Target, a putative NTP pyrophosphohydrolase from Rhizobiaceae: MRGSAANQVGAICFRANPDGILEVLLITTRETHRWTIPKGWPIHGLQPHEVAQREAWEEAGVKGKAKKKPYVYYTYLKRAKNNRSIQCVVEVHLLRVKKVRFTFPECRERVLAWLPPTEASSRVPERELKSLISGLAAKFSSGETGK

Starting design, a 74-residue minibinder: MKKKYKKLTDEEVEKIIKLQNEAMELMEENGMSAEKYDKLAEAVFKKLGYYFNFYDNLELFKEGKKELVERISQ

Co-folded model of the target and the binder:
């Protein structure tokens, strides 16, 4: 048995709109309509950044390039079936968007929002995720996005 | 042009999902490939300001879906 925390992999999908304004992607969860980033469990045979790319495609119809080096980690509490909460750690990879499709595996279950970091941060419930999303604006202003 | 970002209610999210599914069902009924649907949807929504607040603006989505349905049904 591994340690007490479960690991997931997530993608911060980012793009510039025509006015040059940074947008990041949020999606709704299936049952509770909470806003989050695309994320999922590790997949045997895939590196974490490849999982981030797959989740972005399956949950949001995003095709793009995820950086191999993780950007950040955040935690949240996930309700388990036995009425207990499990702390999940999400390994987050930045993903530069190349194309968006309207038809994708979960397109019948998800609503998408492309938002500036401040608006995106205000939508997500997790404090750590709010903080890391808020930090994206400063990161892009310094020109560090592609490196 | 400055846009106001609106926070969707749960009810509005459900309505967007329902409208998305109606458009997808029409695509399937008309034998339209996913590739053709994507190109059509991209063209329709791009005219409506695709690069900001695309899916979390219920009124823009309703307007785009109406045109999309009309063009699928031609």
């Amino acid at each position: 048995m591994r340690g007490s925390a479960a690991n997931q992999v997530g993608a911060i999908c980012f793009r510039a709109n025509p006015d040059g304004i940074l947008e990041v992607l949020l999606i709704t969860t299936r049952e509770t309509h909470r806003w989050t980033i695309p994320k999922g469990w590790p997949i045997h045979g895939l590196q974490p950044h490849e999982v981030a790319q797959r989740e972005a495609w399956e949950e949001a119809g995003v095709k793009g390039k995820a950086k191999k080096k993780p950007y950040v980690y955040y935690t949240y509490l996930k309700r388990a079936k036995n009425n207990r909460s499990i702390q999940c750690v999400v390994e987050v990879h930045l993903l530069r968007v190349k194309k968006v499709r309207f038809t994708f595996p979960e397109c019948r279950e998800r609503v998408l929002a492309w938002l500036p970091p401040t608006e995106a941060s205000s939508r997500v419930p997790e404090r750590e995720l709010k903080s890391l999303i808020s930090g994206l604006a400063a990161k892009f202003s310094s020109g560090e996005t592609g490196k | 042009m400055k846009k106001k970002y609106k926070k969707l209610t749960d009810e509005e999210v459900e309505k967007i999902i329902k409208l998305q599914n109606e458009a997808m069902e029409l695509m399937e009924e008309n034998g339209m490939s996913a590739e053709k649907y994507d190109k059509l949807a991209e063209a329709v929504f791009k005219k409506l300001g695709y690069y900001f607040n695309f899916y979390d603006n219920l009124e823009l989505f309703k307007e785009g879906k109406k045109e999309l349905v009309e063009r699928i049904s031609q």

The site comprises several target strands, their adjoining loops and a nearby helix. The binder's first helix runs from target His33 past Val111 to Cys107 and Arg108, while its second helix covers the target loop residues Arg101, Phe102 and Thr103. The binder's N-terminal loop reaches target Glu119 and Arg123, and the loop after its second helix meets target Pro18, Leu112 and Ala113.

All structures described here, and every gain, loss or lack of change, are computed rather than measured. Each mutant is built from and compared with the parent sequence, meaning the best design up to that point.

## Mutant 1

Glu14→His + Phe45→Arg is predicted to be very harmful. In the parent sequence, binder Glu14 rests against target His33, and binder Phe45 against target Phe102. The mutant cannot be placed reliably on the target, so its contacts are unknown. Putting a charge beside an aromatic patch is a plausible cost, but the two edits cannot be separated.

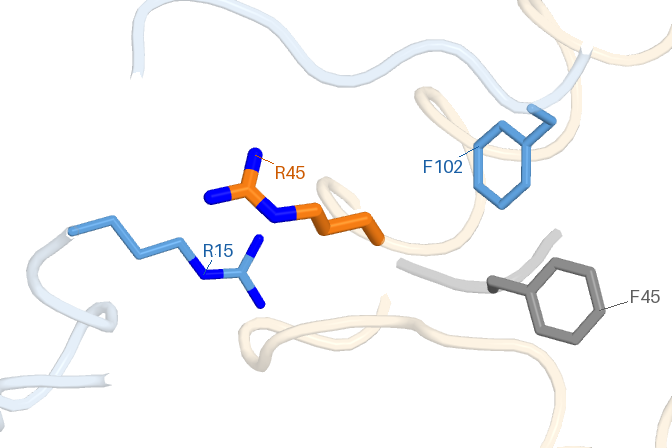
Phe45→Arg near target Arg15 and Phe102, with the mutant overlaid on the parent pose; close-ups show the old side chain in gray, the new one in orange and target residues in blue. The close-ups each come from a single predicted structure, whose polar contacts are dashed; the text goes by what most predictions agree on, which may be fewer bonds.

## Mutant 2

Met24→Leu + Ala41→Val underperforms severely in silico. Binder Met24 originally lies against target Thr103 and Cys107, and binder Ala41 against target Phe102. No dependable arrangement emerges for the mutant. Valine is bulkier than alanine and less suited to a helix, so it may fit poorly beside the target ring, although either edit could be responsible.

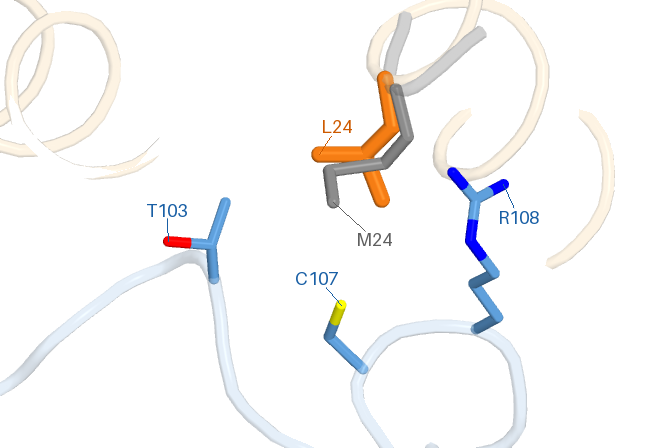
Met24→Leu with target Thr103, Cys107 and Arg108.

## Mutant 3

Val13→Ile is predicted to be harmless, with no clear benefit. This first-helix residue sits among target Thr28, His33 and Val111. Isoleucine keeps those neighbours and also reaches target Trp35, suggesting room for an extra carbon but little reward for it. Valine is retained.

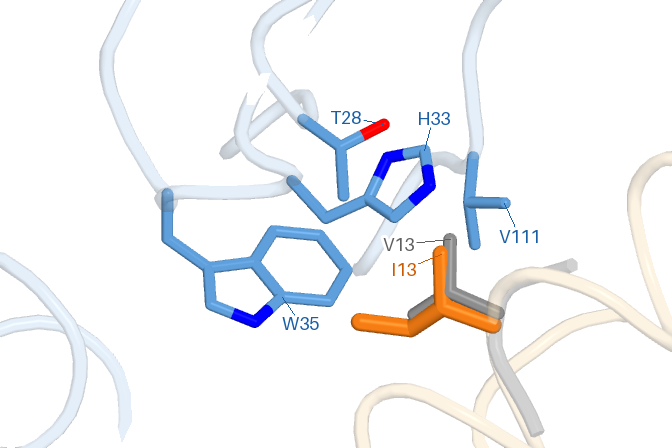
Val13→Ile among target Thr28, His33, Trp35 and Val111.

## Mutant 4

With Glu14→Lys + Tyr55→Phe, the modelled interface deteriorates sharply. Binder residue 14 still meets target His33 despite the charge reversal. Binder loop residue 55, now without its hydroxyl, keeps target Leu112 but loses target Phe102, while binder Met24 gains contact with target Arg108. The lost aromatic contact may matter, as may a new positive charge facing an arginine-rich site.

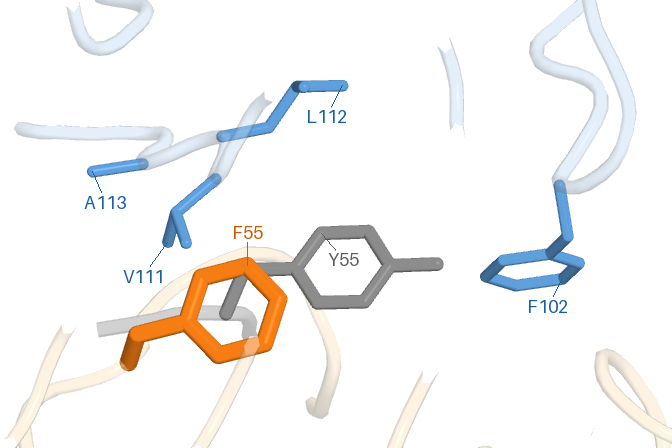
Tyr55→Phe with target Phe102, Val111, Leu112 and Ala113.

## Mutant 5

The Tyr55→Ala + Asp56→Ile mutant is expected to be a much weaker binder. In the parent sequence, binder Tyr55 spans target Phe102 and Leu112, and binder Asp56 adjoins target Ala113. The mutant's position is too uncertain to assign contacts. Losing both an aromatic ring and a carboxylate may leave this loop poorly anchored.

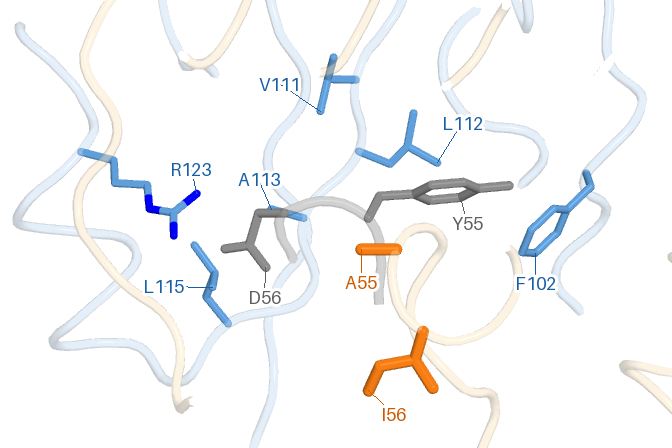
Tyr55→Ala + Asp56→Ile near target Phe102, Leu112, Ala113 and Arg123.

## Mutant 6

Met24→Trp + Met27→Ile is predicted to be highly harmful. On the first helix, binder Met24 fits against target Thr103 and Cys107, whereas binder Met27 only grazes that threonine. The mutant yields no trustworthy complex. A rigid indole and a branched side chain may follow the target loop less readily than flexible methionines do.

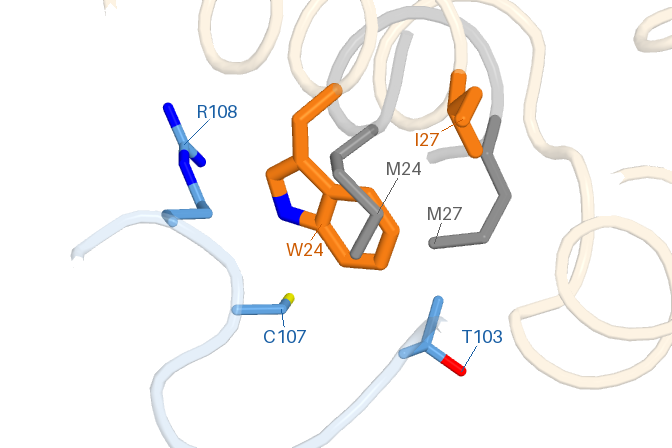
Met24→Trp + Met27→Ile beside target Thr103, Cys107 and Arg108.

## Mutant 7

Glu35→Ser + Tyr55→Trp underperforms by a wide margin in silico. Binder Glu35 has no persistent target partner in the parent sequence, while binder Tyr55 contacts target Phe102 and Leu112. The mutant's placement is unresolved. Phenylalanine, alanine and tryptophan at position 55 all accompany large losses, which suggests a preference for tyrosine, though each comes with a second edit.

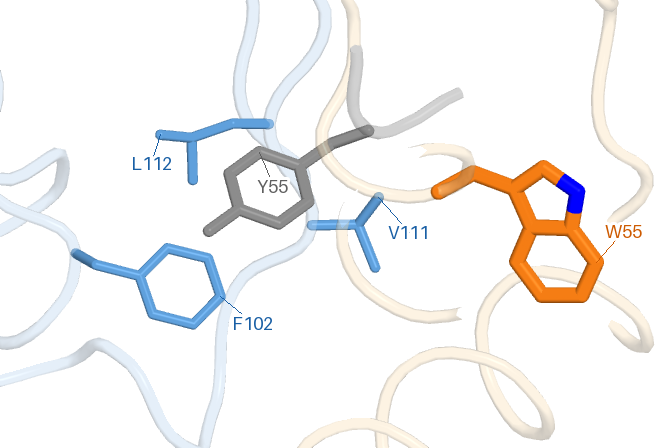
Tyr55→Trp with target Phe102, Val111 and Leu112.

## Mutant 8

Phe52→Asn is predicted to be helpful, and the mutant becomes the parent sequence. Binder Phe52, a loop residue, makes no lasting target contact, whereas asparagine brushes target Arg15 and Trp114. Elsewhere, binder Asn21 loses a hydrogen bond to target Arg108, and binder Tyr37 loses contact with target Phe102. A small polar group may suit this edge better than an unengaged ring, but the contacts alone do not explain the gain.

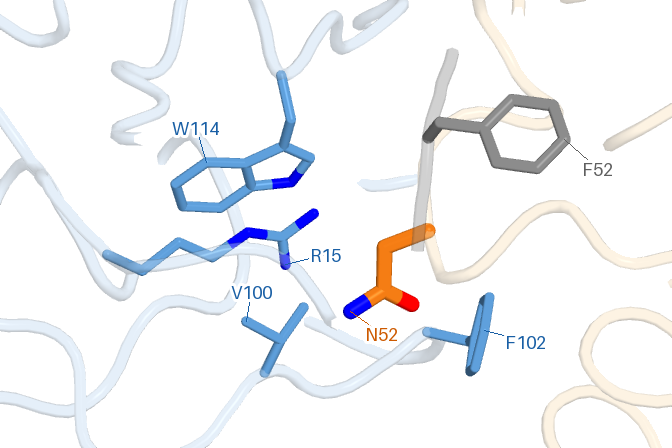
Phe52→Asn near target Arg15, Val100, Phe102 and Trp114, with the earlier binder overlaid on the new pose.

## Mutant 9

With Glu28→Lys + Asp38→Asn, the modelled interface deteriorates greatly. In the parent sequence, binder Glu28 forms a salt bridge with target Arg108. Binder Asp38 pairs with target Arg101 and hydrogen-bonds to the target's Phe102 and Thr103 backbone and Thr103 side chain. The mutant cannot be positioned with confidence. Both edits remove a negative charge facing an arginine, and the lysine may add repulsion.

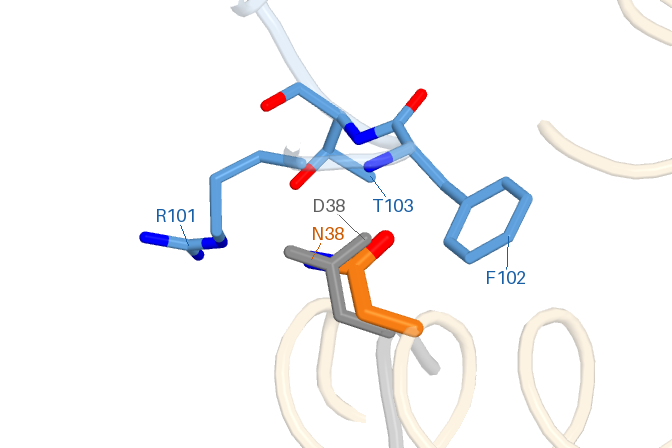
Asp38→Asn beside target Arg101, Phe102 and Thr103, with the mutant overlaid on the parent pose.

## Mutant 10

Leu8→Pro + Asp10→Glu outperforms the parent sequence in silico, and both edits are carried forward. Binder Leu8 only skims target Val111, whereas proline settles against target Trp35. Binder residue 10 gives up close contact with target His33 and a salt bridge with target Arg34, and now just brushes target Thr32 and His33. Binder Tyr55 also gains target Trp114. Proline stacks well on aromatic rings and stiffens loops, which may outweigh those losses, but neither edit is tested alone.

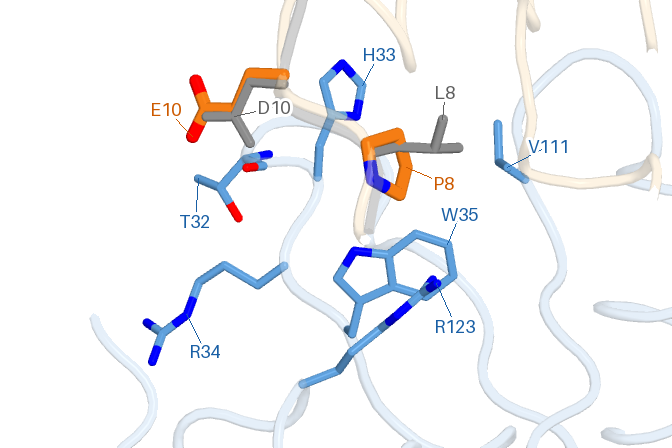
Leu8→Pro + Asp10→Glu near target Thr32, His33, Arg34, Trp35 and Val111.

## Mutant 11

Ala34→Tyr + Glu42→Ile performs about as well as the parent sequence in silico and is not adopted. On the second helix, binder residue 34 stays against target Thr103, and residue 42 moves from marginal to fuller contact with target Phe102. Binder Glu10 also closes on target His33, and binder Tyr51 on target Asn17. The added contacts bring no evident net advantage.

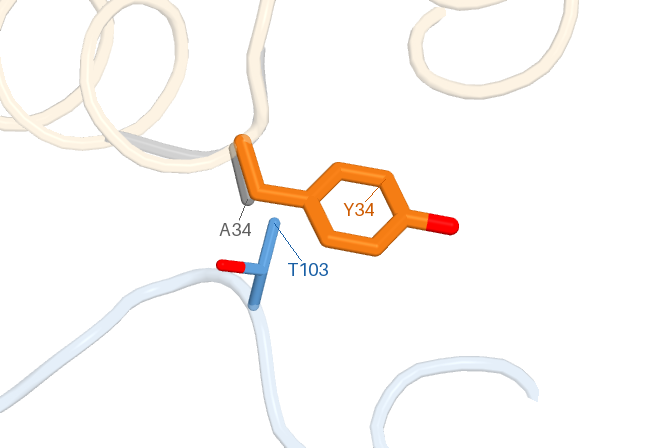
Ala34→Tyr beside target Thr103.

## Mutant 12

The Lys7→Asn + Asp38→Glu mutant is expected to be a weaker binder. Binder residue 7 remains against target Arg123 and adds a hydrogen bond to target Trp35. Binder Glu38 preserves the aspartate's salt bridge and hydrogen bonds but loses its snug fit against target Thr103. Binder Glu10 gains packing with target His33, while binder Tyr55 loses target Trp114. The longer acid may match the target loop less well, although the edit at position 7 could contribute.

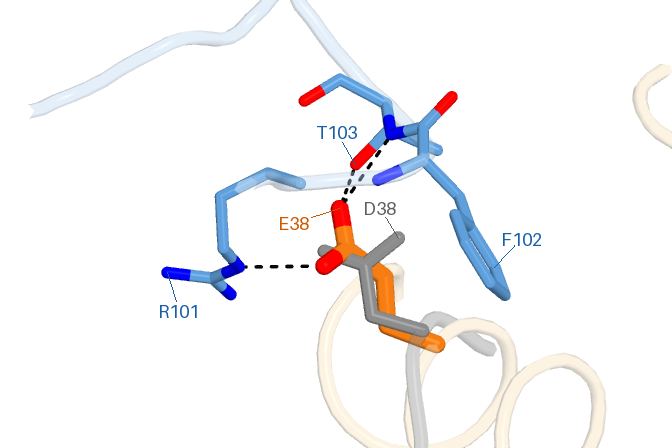
Asp38→Glu with target Arg101, Phe102 and Thr103.

## Mutant 13

Pro8→Phe + Ala41→Leu is predicted to be severely harmful. Binder residues 8 and 41 still meet target Trp35 and Phe102, respectively. However, binder Lys7 loses contact with target Arg123, and binder Asp56 with target Ala113, as if the added bulk displaces the binder's loops. Together with mutant 2, this suggests that position 41 needs to be small, without isolating that effect.

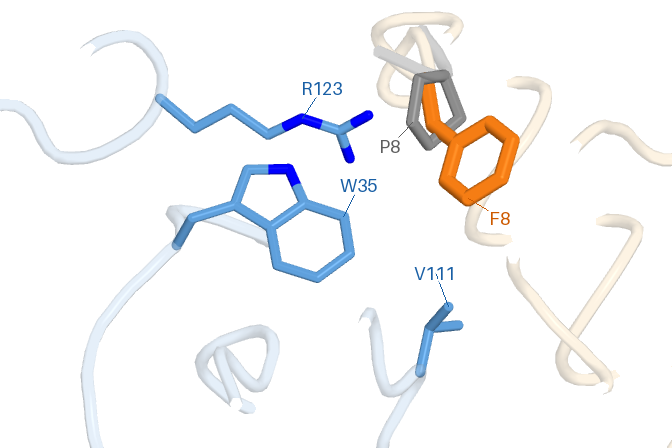
Pro8→Phe near target Trp35, Val111 and Arg123.

## Mutant 14

With Glu25→Asp + Glu35→Asp, the modelled interface improves, and both edits enter the parent sequence. The original glutamates make only glancing contact with target arginines. Binder Asp25 now forms a salt bridge with target Arg108, and binder Asp35 with target Arg101. Because the charge is unchanged, the gain probably reflects better placement of the carboxylates on shorter side chains. The share due to each edit is unknown.

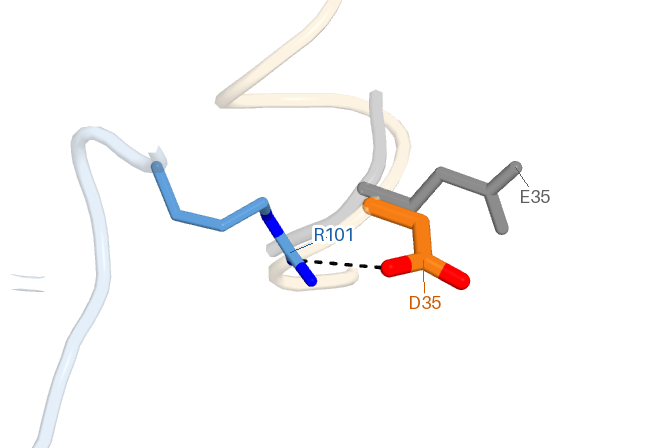
Glu35→Asp beside target Arg101.

## Mutant 15

Asn21→Ser + Ala34→Asp greatly underperforms in silico. Binder Asn21 lies against target Arg108 and hydrogen-bonds to both its backbone and its side chain; serine keeps only the side-chain bond. Binder residue 34 still contacts target Thr103, but the backbone of binder Lys6 loses a hydrogen bond to target Arg123. Serine may be too short for this role, and another acid beside binder Asp35 and Asp38 may also be costly.

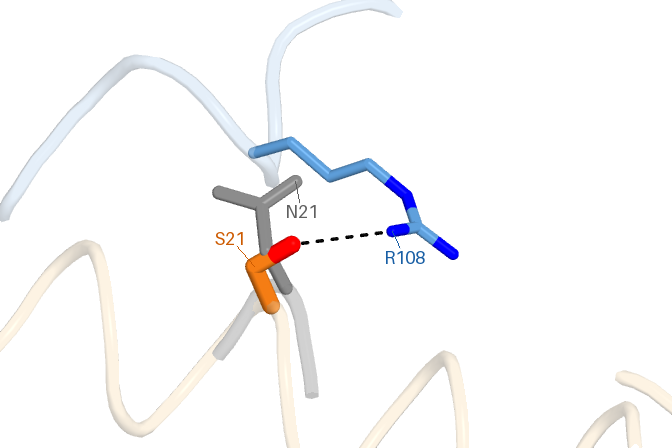
Asn21→Ser beside target Arg108.

## Mutant 16

Met24→Leu is predicted to be harmless but offers no advantage, so methionine stays. Leucine keeps contact with target Cys107 and exchanges target Thr103 for Arg108. This tolerance points to Ala41→Val as the likelier cause of the loss in mutant 2, although the parent sequence differs between the two.

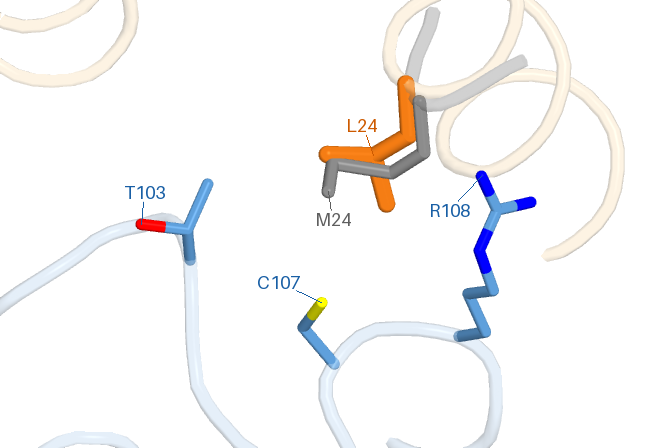
Met24→Leu among target Thr103, Cys107 and Arg108.

## Mutant 17

The Asp56→Asn mutant is expected to be a weaker binder and is not kept. This binder loop residue still rests on target Ala113, but its salt bridge with target Arg123 becomes a hydrogen bond. The backbone of binder Tyr5 gains a hydrogen bond to the same arginine, apparently without compensating. Since aspartate and asparagine are nearly identical in size, the negative charge is probably what matters.

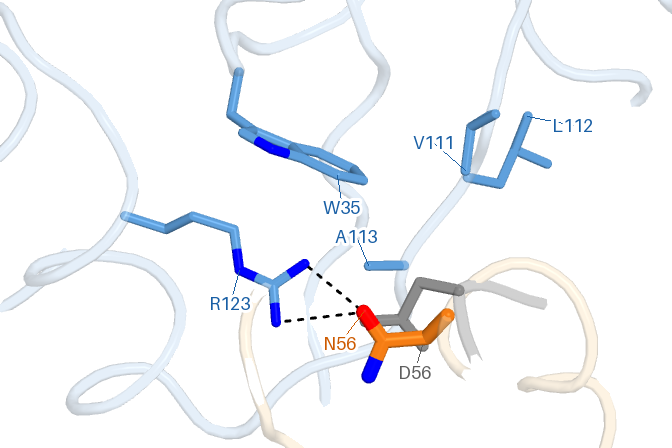
Asp56→Asn near target Trp35, Val111, Leu112, Ala113 and Arg123.

## Resulting design and target preferences

The best design is mutant 14, which far outperforms the starting design in silico and carries Leu8→Pro + Asp10→Glu + Glu25→Asp + Glu35→Asp + Phe52→Asn. In its modelled complex, binder Asn52 hydrogen-bonds to target Arg15 and Glu23, and the contacts lost in mutant 8 are present again.

Final sequence: MKKKYKKPTEEEVEKIIKLQNEAMDLMEENGMSADKYDKLAEAVFKKLGYYNNFYDNLELFKEGKKELVERISQ

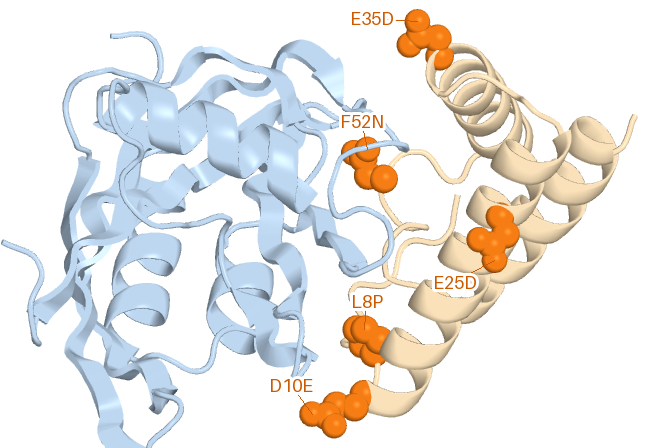
The final complex, with the target in pale blue, the binder in pale orange and side chains that differ from the start as orange spheres.

The predictions favor a binder that meets the target's arginines with well-placed acids: Asp25 and Glu28 for target Arg108, Asp35 and Asp38 for target Arg101, and Asp56 for target Arg123. Binder Asp38, Gln20 and Asn21 also hydrogen-bond to the target's loop backbone, and the small polar Asn52 suits the edge near target Arg15.

They also favor closely fitted nonpolar surfaces. Binder Val13, Ile16 and Ile17 cover target Val111. The binder's aromatic Tyr37, Phe45, Phe54 and Tyr55, along with the small Ala41, surround target Phe102. Binder Pro8 lies on target Trp35, and binder Tyr5 on target Leu115 and Pro116. Isoleucine at binder position 13 and leucine at 24 are tolerated.

The predictions disfavor neutralizing or reversing the interface acids, lengthening binder Asp38, shortening Asn21, replacing Phe45 or Tyr55, enlarging Ala41, and placing large aromatic rings at positions 8 or 24. Of these cautions, only the one for binder Asp56 rests on an isolated edit; the others are inferred from pairs.